Notes on a nanobody against a Halomicrobium GNAT-family acetyltransferase

The surface covered by this nanobody is a mixed patch of the target, a Halomicrobium protein of the acetyltransferase (GNAT) family. Helices, strands and loops all contribute to it. Aromatic and aliphatic side chains form a greasy area, with acidic, basic and amide groups around it. The structures and outcomes here are all computed: each verdict comes from how a structure prediction model rates the interface, and nothing has been measured at the bench.

Target sequence: MVTVRPAEHGDVPAIQRVARETWHAAYDAVLGPEAVDATVEEWYADSVVADGVTNDATAYLVAVDDGVVGYAFGGQIEADLASLSAIYVQPDRWGAGIGHRLFVALTDRLRERGRERLQIRVLAANDRARTFYERHGATLVDRQQITLADVPVDEVTYERPL
Starting nanobody sequence: EVQLVESGGGLVQPGGSLRLSCAASGFIFGDMVMAWFRQAPGKEREFVAESARNKPPNYGASVVGRFTMSRDDSKNTVYLQMNSLRAEDTAVYYCAARAKWWISKRYDYWGQGTLVTVSS

Here is the predicted structure of the unmutated complex.
């Protein structure tokens, strides 16, 4: 049985494992595995994840079923605007509704904190994630090129009400 | 609304010093990574420095050892102390901000810029 709960400091290694597995599954073909490794090492370093888990301005959640199988986090960026930074589910658990449960739990927490709008950023090539966010009511509002580990890629921005 | 307002630019001789300030409002300052960028005419925007609360600043290679960034979270302000200025430092200097936990590390908030001219 999958449960969704706030992340705890002890979850940091499991979050990092899910992030590495998921980033490789989603982005190796776009970025190459070396660039994925470099990005994950930087963005999911011990201190980065620990700061996010303990930060009062974030909502950081894990999905648990014999260990952590997914995570989501977001936080406030303006008085009424929150951001969703990530939802990732272990690749062998895709299609089981875990991402939906994480999304609903995250958006409920952000709404409870008085946020009114949600901004979501995702790499343009991640069709699975884009379809997921569109099905959850997000509308494309911007597109820009970014560079990850010296690889240029497009990033899109979605918005939806909370 | 978010506002970043730079000040302190001007004309200075080579070898001189100048201090830039950036006053910020409209977001939770302590949760932001603040940065300085610069853009010389006809060139791409160049990273100068960044600072997160309770961490030492990072510097671009062209300015390390000469520029010092600091932040005053009680005043929602960051500073750039520029020493040993060279003609190559002539540029519009921009203050920028991004959320600390935002994983893409893109700077979303930008000031209007302040011009620094290093000339004899």
């Amino acid at each position: 049985m999958v449960t969704v709960r706030p992340a705890e400091h002890g979850d940091v290694p499991a979050i990092q494992r899910v992030a590495r597995e998921t980033w490789h599954a989603a982005y190796d073909a776009v970025l190459g595995p070396e660039a994925v490794d470099a990005t994950v090492e930087e963005w999911y370093a011990d201190s980065v994840v620990a700061d996010g888990v303990t930060n009062d301005a974030t909502a950081y959640l894990v999905a648990v079923d014999d260990g952590v199988v997914g995570y989501a986090f977001g936080g406030q960026i303006e008085a009424d605007l929150a951001s969703l930074s990530a939802i990732y589910v272990q690749p062998d658990r895709w299609g089981a509704g875990i991402g939906h449960r994480l999304f609903v739990a995250l958006t409920d927490r952000l709404r409870e904190r008085g946020r009114e709008r949600l901004q979501i950023r995702v790499l343009a090539a991640n069709d699975r994630a884009r379809t997921f966010y569109e099905r959850h009511g997000a509308t494309l509002v911007d597109r820009q090129q970014i560079t990850l580990a010296d690889v240029p890629v497009d990033e899109v921005t979605y918005e939806r009400p909370l | 609304e978010v506002q970043l307002v730079e000040s302190g630019g001007g004309l200075v001789q080579p070898g001189g010093s100048l201090r830039l300030s950036c006053a910020a409002s409209g977001f939770i300052f302590g949760d932001m990574v603040m940065a300085w960028f610069r853009q010389a005419p006809g060139k791409e925007r160049e990273f100068v420095a960044e600072s997160a609360r309770n961490k030492p600043p990072n510097y671009g290679a062209s300015v390390v050892g000469r520029f010092t960034m600091s932040r005053d979270d009680s005043k929602n302000t960051v500073y750039l102390q520029m020493n040993s200025l060279r003609a190559e430092d002539t540029a519009v200097y921009y203050c920028a901000a991004r959320a600390k936990w935002w994983i893409s590390k893109r700077y979303d908030y930008w000031g209007q810029g302040t011009l620094v001219t290093v000339s004899s």

Residues are numbered sequentially along each chain, not by an antibody scheme. In the starting model, CDR3 of the binder does most of the work. Its W101 lies over the target's T58, G75, Q76 and I77, and W102 sits against S83, S85 and R121. I103 meets W43 and F73, D108 forms a salt bridge with R121, and Y109 reaches E78. From CDR1, I28 rests on Q76; from CDR2, K55 pairs with D51. The framework residue V2 also touches E78. The starting design is the first incumbent, and each variant is compared with the incumbent of its moment.

1. The first variant carries Y109L, near the end of CDR3. In the incumbent, Y109 hydrogen-bonds to the target's E78 and lies against it. The mutation is predicted to destabilize the complex, so the incumbent stays. The model gives no reliable placement for L109, so its contacts cannot be read. One plausible reason is that leucine, having no polar group, cannot hydrogen-bond to the acidic E78.

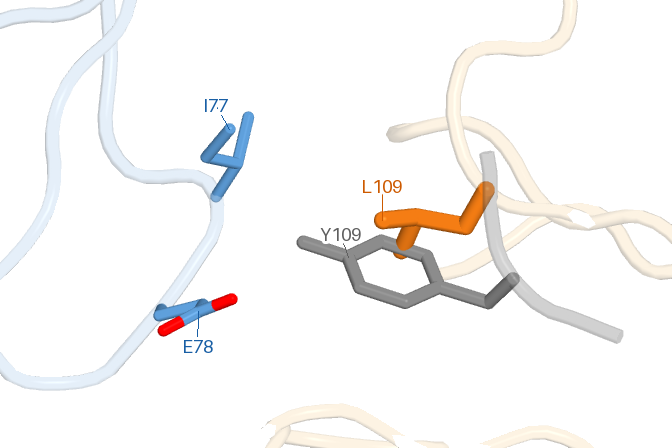
Close-up of Y109L with the target's I77 and E78; the old side chain is gray, the new one orange and the target's residues blue. Here and below, any dashes link polar atoms that lie close in one sampled model; the discussion ignores those that don't recur across predictions.

2. K105L changes another CDR3 position. K105 comes only loosely near the target's E42 in the incumbent. The variant is predicted to be deleterious, and the starting design remains the incumbent. Again the model does not settle on a trustworthy pose, so the contacts do not explain the result. The loss of a positive charge near an acidic residue may contribute.

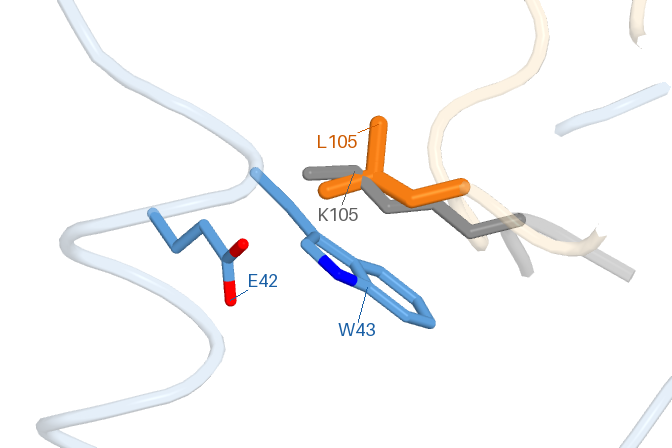
Close-up of K105L with the target's E42 and W43.

3. Y109A returns to the tyrosine that bonds to and rests on E78, this time cutting the side chain back to a methyl group. The complex is predicted to be destabilized, and the incumbent is kept. No dependable pose is available for A109 either. Alanine offers neither the ring nor the hydroxyl of tyrosine, which probably leaves E78 without a partner here.

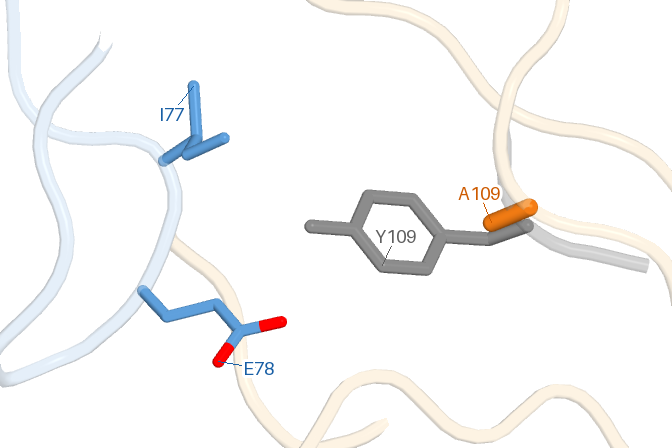
Close-up of Y109A with the target's I77 and E78.

4. D31N moves to CDR1. D31 sits near the target's N55 and A57 but makes little contact with either. The mutation is predicted to stabilize the complex strongly, and N31 is carried forward in a new incumbent. N31 now hydrogen-bonds to N55 and to the backbone of Q76. Around it, I28 gains a backbone-to-backbone hydrogen bond with I77, A99 touches I77, and W101 hydrogen-bonds to S83, while I103 gives up F73. A likely reason is that the neutral amide suits these polar partners better than a charged carboxylate does.

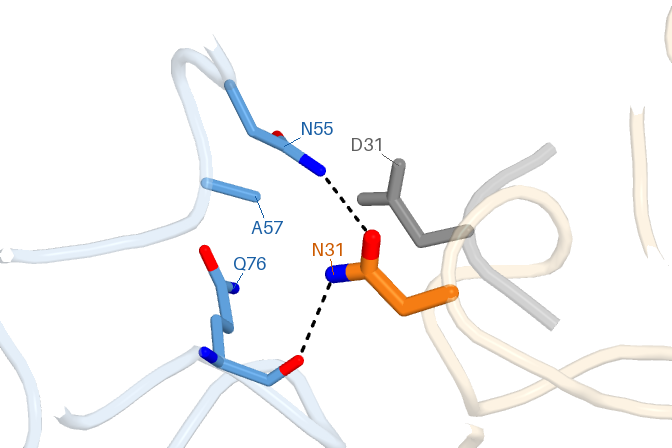
Close-up of D31N with the target's N55, A57 and Q76.

5. I28N also lies in CDR1. In the new incumbent, I28 rests on the target's Q76 and shares a backbone-to-backbone hydrogen bond with I77. This variant is predicted to be deleterious, and I28 is retained. N28 keeps both of those contacts and even adds a side-chain hydrogen bond to Q76, so the contact list does not account for the loss. Perhaps the position favors a greasy side chain over a polar one.

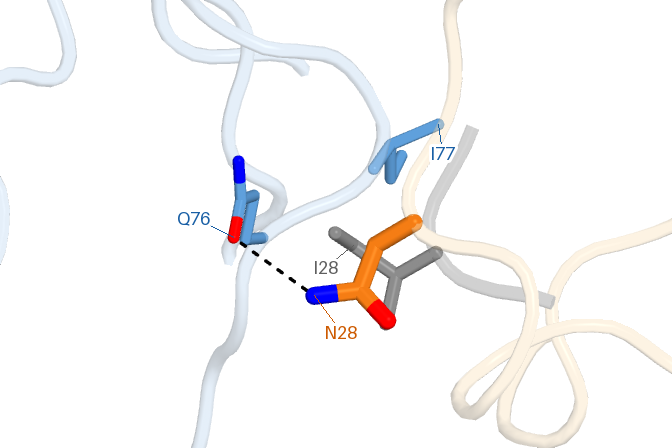
Close-up of I28N with the target's Q76 and I77.

6. K105R swaps one positively charged side chain for another. K105 now forms a salt bridge with the target's E42 and leans on W43. The mutation is predicted to be neutral, and the incumbent keeps its lysine. R105 makes the same two contacts, which fits a position where either basic residue can serve.

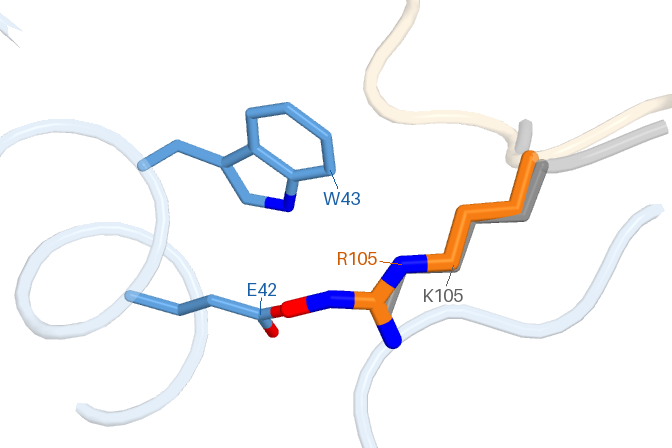
Close-up of K105R with the target's E42 and W43.

7. R106H alters a CDR3 arginine with mixed surroundings on the target: a salt bridge with D142, contact with Q144, and an unfavorable like charge close by in R121. Little change is expected from this variant, and R106 stays. H106 keeps Q144 but loses the salt bridge. Easing the repulsion from R121 may roughly offset that loss.

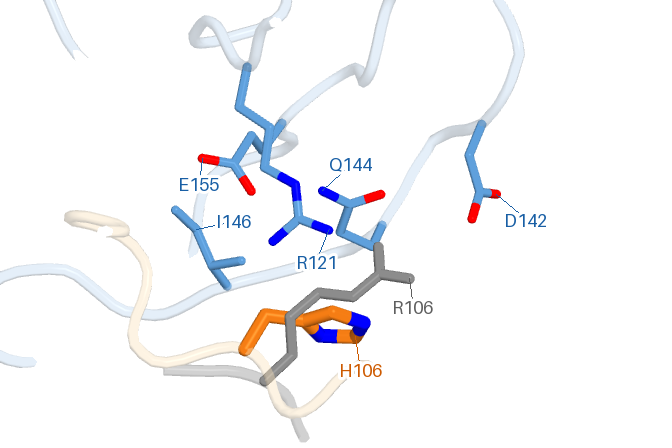
Close-up of R106H with the target's R121, D142, Q144, I146 and E155.

8. N31L revisits the CDR1 position where the incumbent's asparagine hydrogen-bonds to the target's N55 and to the backbone of Q76. The mutation is predicted to destabilize the complex strongly, so N31 remains. L31 rests on A57 but makes neither hydrogen bond. Nearby, I28 loses its backbone bond with I77, A99 loses I77, and W101 loses its bond to S83, though W101 gains G74 and I103 gains Y44. Leucine is close to asparagine in size but cannot hydrogen-bond through its side chain, which is the likely cause.

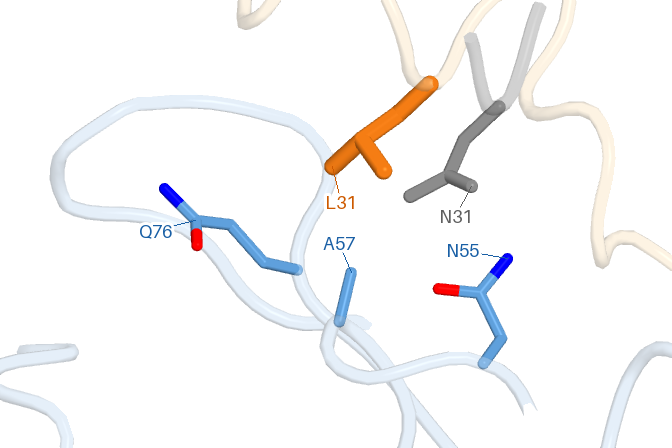
Close-up of N31L with the target's N55, A57 and Q76.

9. Y109F removes only the hydroxyl from a tyrosine that, in this incumbent, lies against the target's I77 and hydrogen-bonds to E78. The variant is predicted to be strongly deleterious, and Y109 stays. F109 still covers I77 but has no bond to E78. I103 also loses W23 and K105 loses W43, while W101 and I103 gain backbone hydrogen bonds to S85 and W43. The missing hydroxyl is the simplest explanation, since the ring itself is preserved.

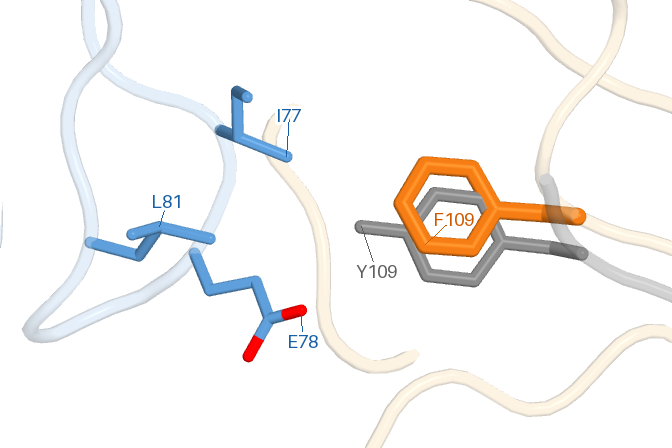
Close-up of Y109F with the target's I77, E78 and L81.

10. W102Q replaces a large CDR3 aromatic that spreads over the target's I77, S83, S85, Q119 and R121. The complex is predicted to be far less stable, and the tryptophan is kept. Q102 only grazes W43, S83, S85 and R121. The smaller, polar glutamine probably cannot replace the broad surface that tryptophan buries.

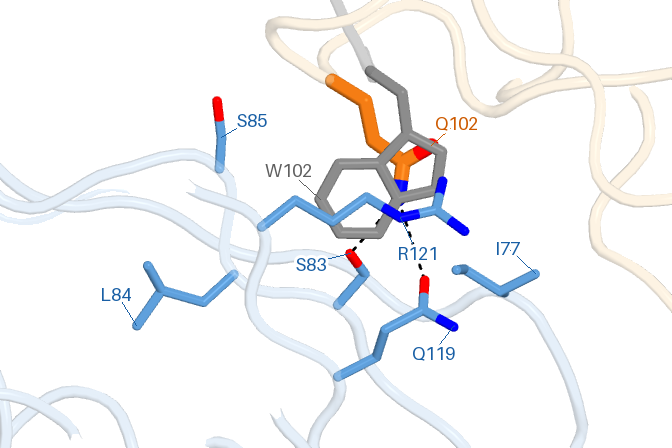
Close-up of W102Q with the target's I77, S83, L84, S85, Q119 and R121.

11. Y109R places a positive charge where the incumbent's tyrosine touches the target's I77 and hydrogen-bonds to E78. The mutation is predicted to be deleterious, and the incumbent is unchanged. R109 does form a salt bridge with E78, but its contact with I77 is gone. Charge pairing alone seems not to make up for the lost aromatic ring.

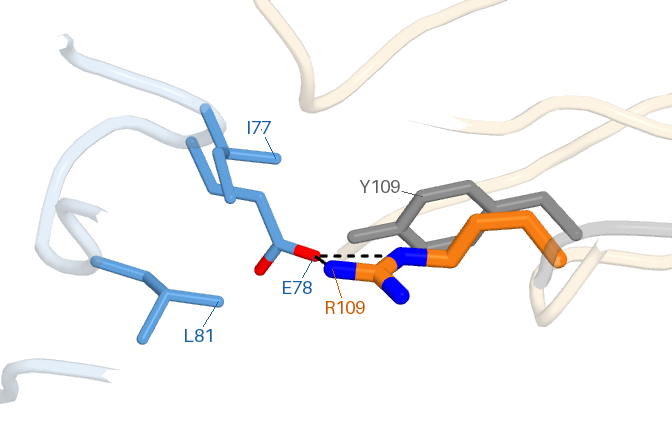
Close-up of Y109R with the target's I77, E78 and L81.

12. I103E puts an acid at the tip of CDR3, where I103 sits among the target's W23, W43 and L148. This variant is predicted to destabilize the complex strongly, and I103 holds its place. E103 touches W43, Y44 and F73 and hydrogen-bonds to Y44, but it leaves W23 and L148. S104 picks up W43 and drops I146, and K105 loses W43. The probable cost is a negative charge set among greasy side chains.

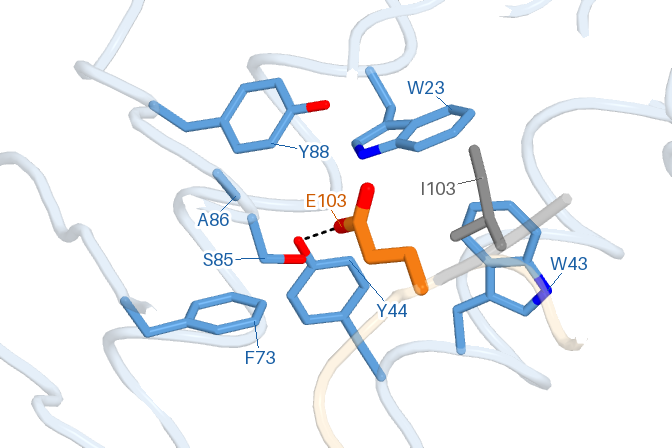
Close-up of I103E with the target's W23, W43, Y44, F73, S85, A86 and Y88.

13. I103F tests an aromatic ring at the same spot, against the same W23, W43 and L148 of the target. The mutation is predicted to be beneficial, and F103 joins N31 in the new incumbent. F103 keeps all three contacts and adds I146. S104 now hydrogen-bonds to Q144, having given up I146 and its bond to E155, and K105 no longer bridges to E42. The larger greasy ring likely fills this pocket more fully.

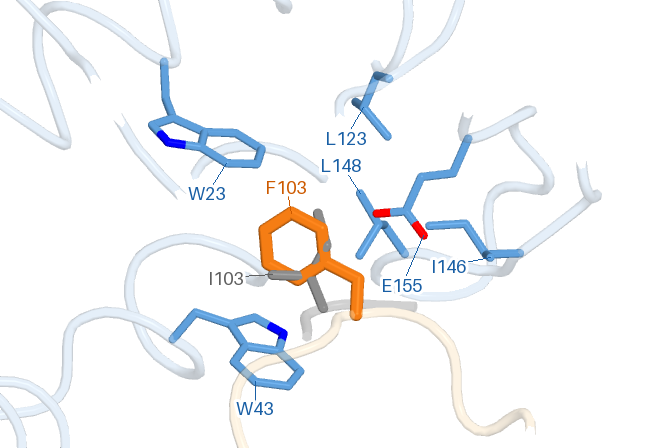
Close-up of I103F with the target's W23, W43, L123, I146, L148 and E155.

14. S104P changes the neighboring CDR3 serine, which in this incumbent hydrogen-bonds to the target's Q144. The variant is predicted to be strongly deleterious, and S104 stays. P104 merely skims E155, W101 loses I77, and F103 loses I146, while R106 gains contact with R121. Proline has no side-chain hydroxyl to bond with Q144, and its rigid ring may also disturb the loop.

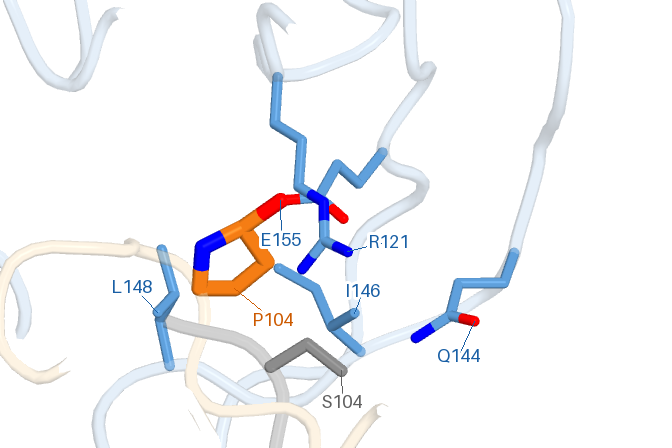
Close-up of S104P with the target's R121, Q144, I146, L148 and E155.

15. N31Q keeps the amide in CDR1 but lengthens the side chain that bonds to the target's N55 and to the backbone of Q76. The mutation is predicted to destabilize the complex, and N31 is retained. Q31 still hydrogen-bonds to N55 and now touches A57, but it loses the bond to Q76, and A99 loses I77. The extra length is the likely reason, as the chemical group is the same.

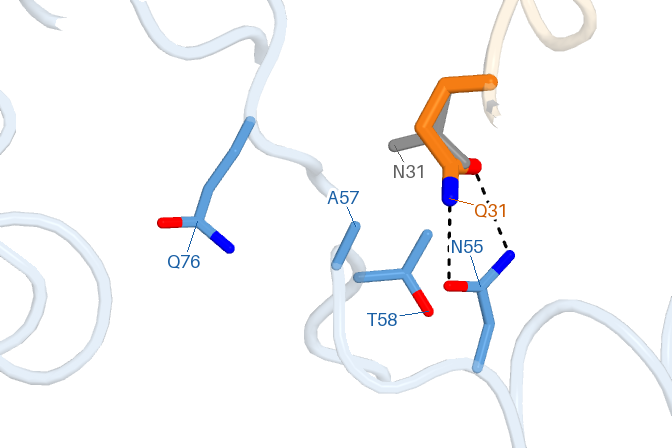
Close-up of N31Q with the target's N55, A57, T58 and Q76.

The overall best is therefore the starting design with D31N + I103F, which is predicted to be far better than the start. Whether it binds in reality is unknown.

Final nanobody sequence: EVQLVESGGGLVQPGGSLRLSCAASGFIFGNMVMAWFRQAPGKEREFVAESARNKPPNYGASVVGRFTMSRDDSKNTVYLQMNSLRAEDTAVYYCAARAKWWFSKRYDYWGQGTLVTVSS

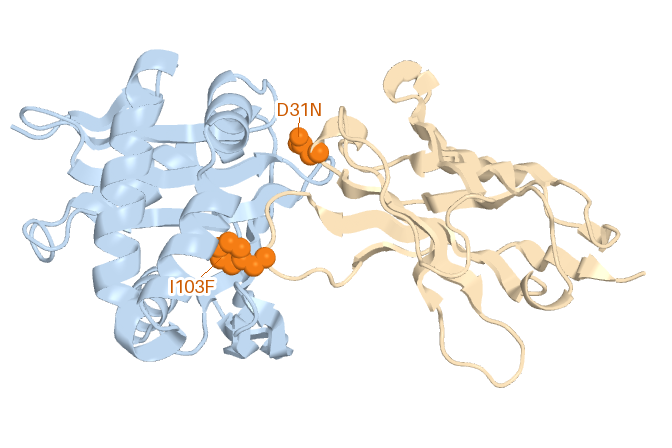
The whole final complex, with the target pale blue, the binder pale orange and the side chains that differ from the start shown as orange spheres.

What the predictions favor is a CDR3 that presents large greasy side chains to the target's hydrophobic patch, with polar groups placed precisely around it. Position 103 faces W23, W43, I146 and L148 and wants bulk without charge: phenylalanine is preferred to isoleucine, and glutamate is to be avoided. Position 102 wants tryptophan's broad surface rather than glutamine. Position 109 wants tyrosine whole, the ring for I77 and the hydroxyl for E78, since leucine, alanine, phenylalanine and arginine all fare worse. Position 31 wants a short neutral amide that reaches both N55 and the backbone of Q76; aspartate, leucine and glutamine each do less well. Position 28 favors isoleucine over asparagine, for reasons the contacts leave open, and position 104 favors serine over proline.

Two positions are less settled. At 105, lysine and arginine are interchangeable and leucine is worse, yet the salt bridge with E42 is absent from the final model, so its value is uncertain. At 106, arginine and histidine are expected to perform alike. W101, which covers the T58 to I77 region and bonds to S83, and D108, which pairs with R121, appear important from their contacts, but no variant tests them.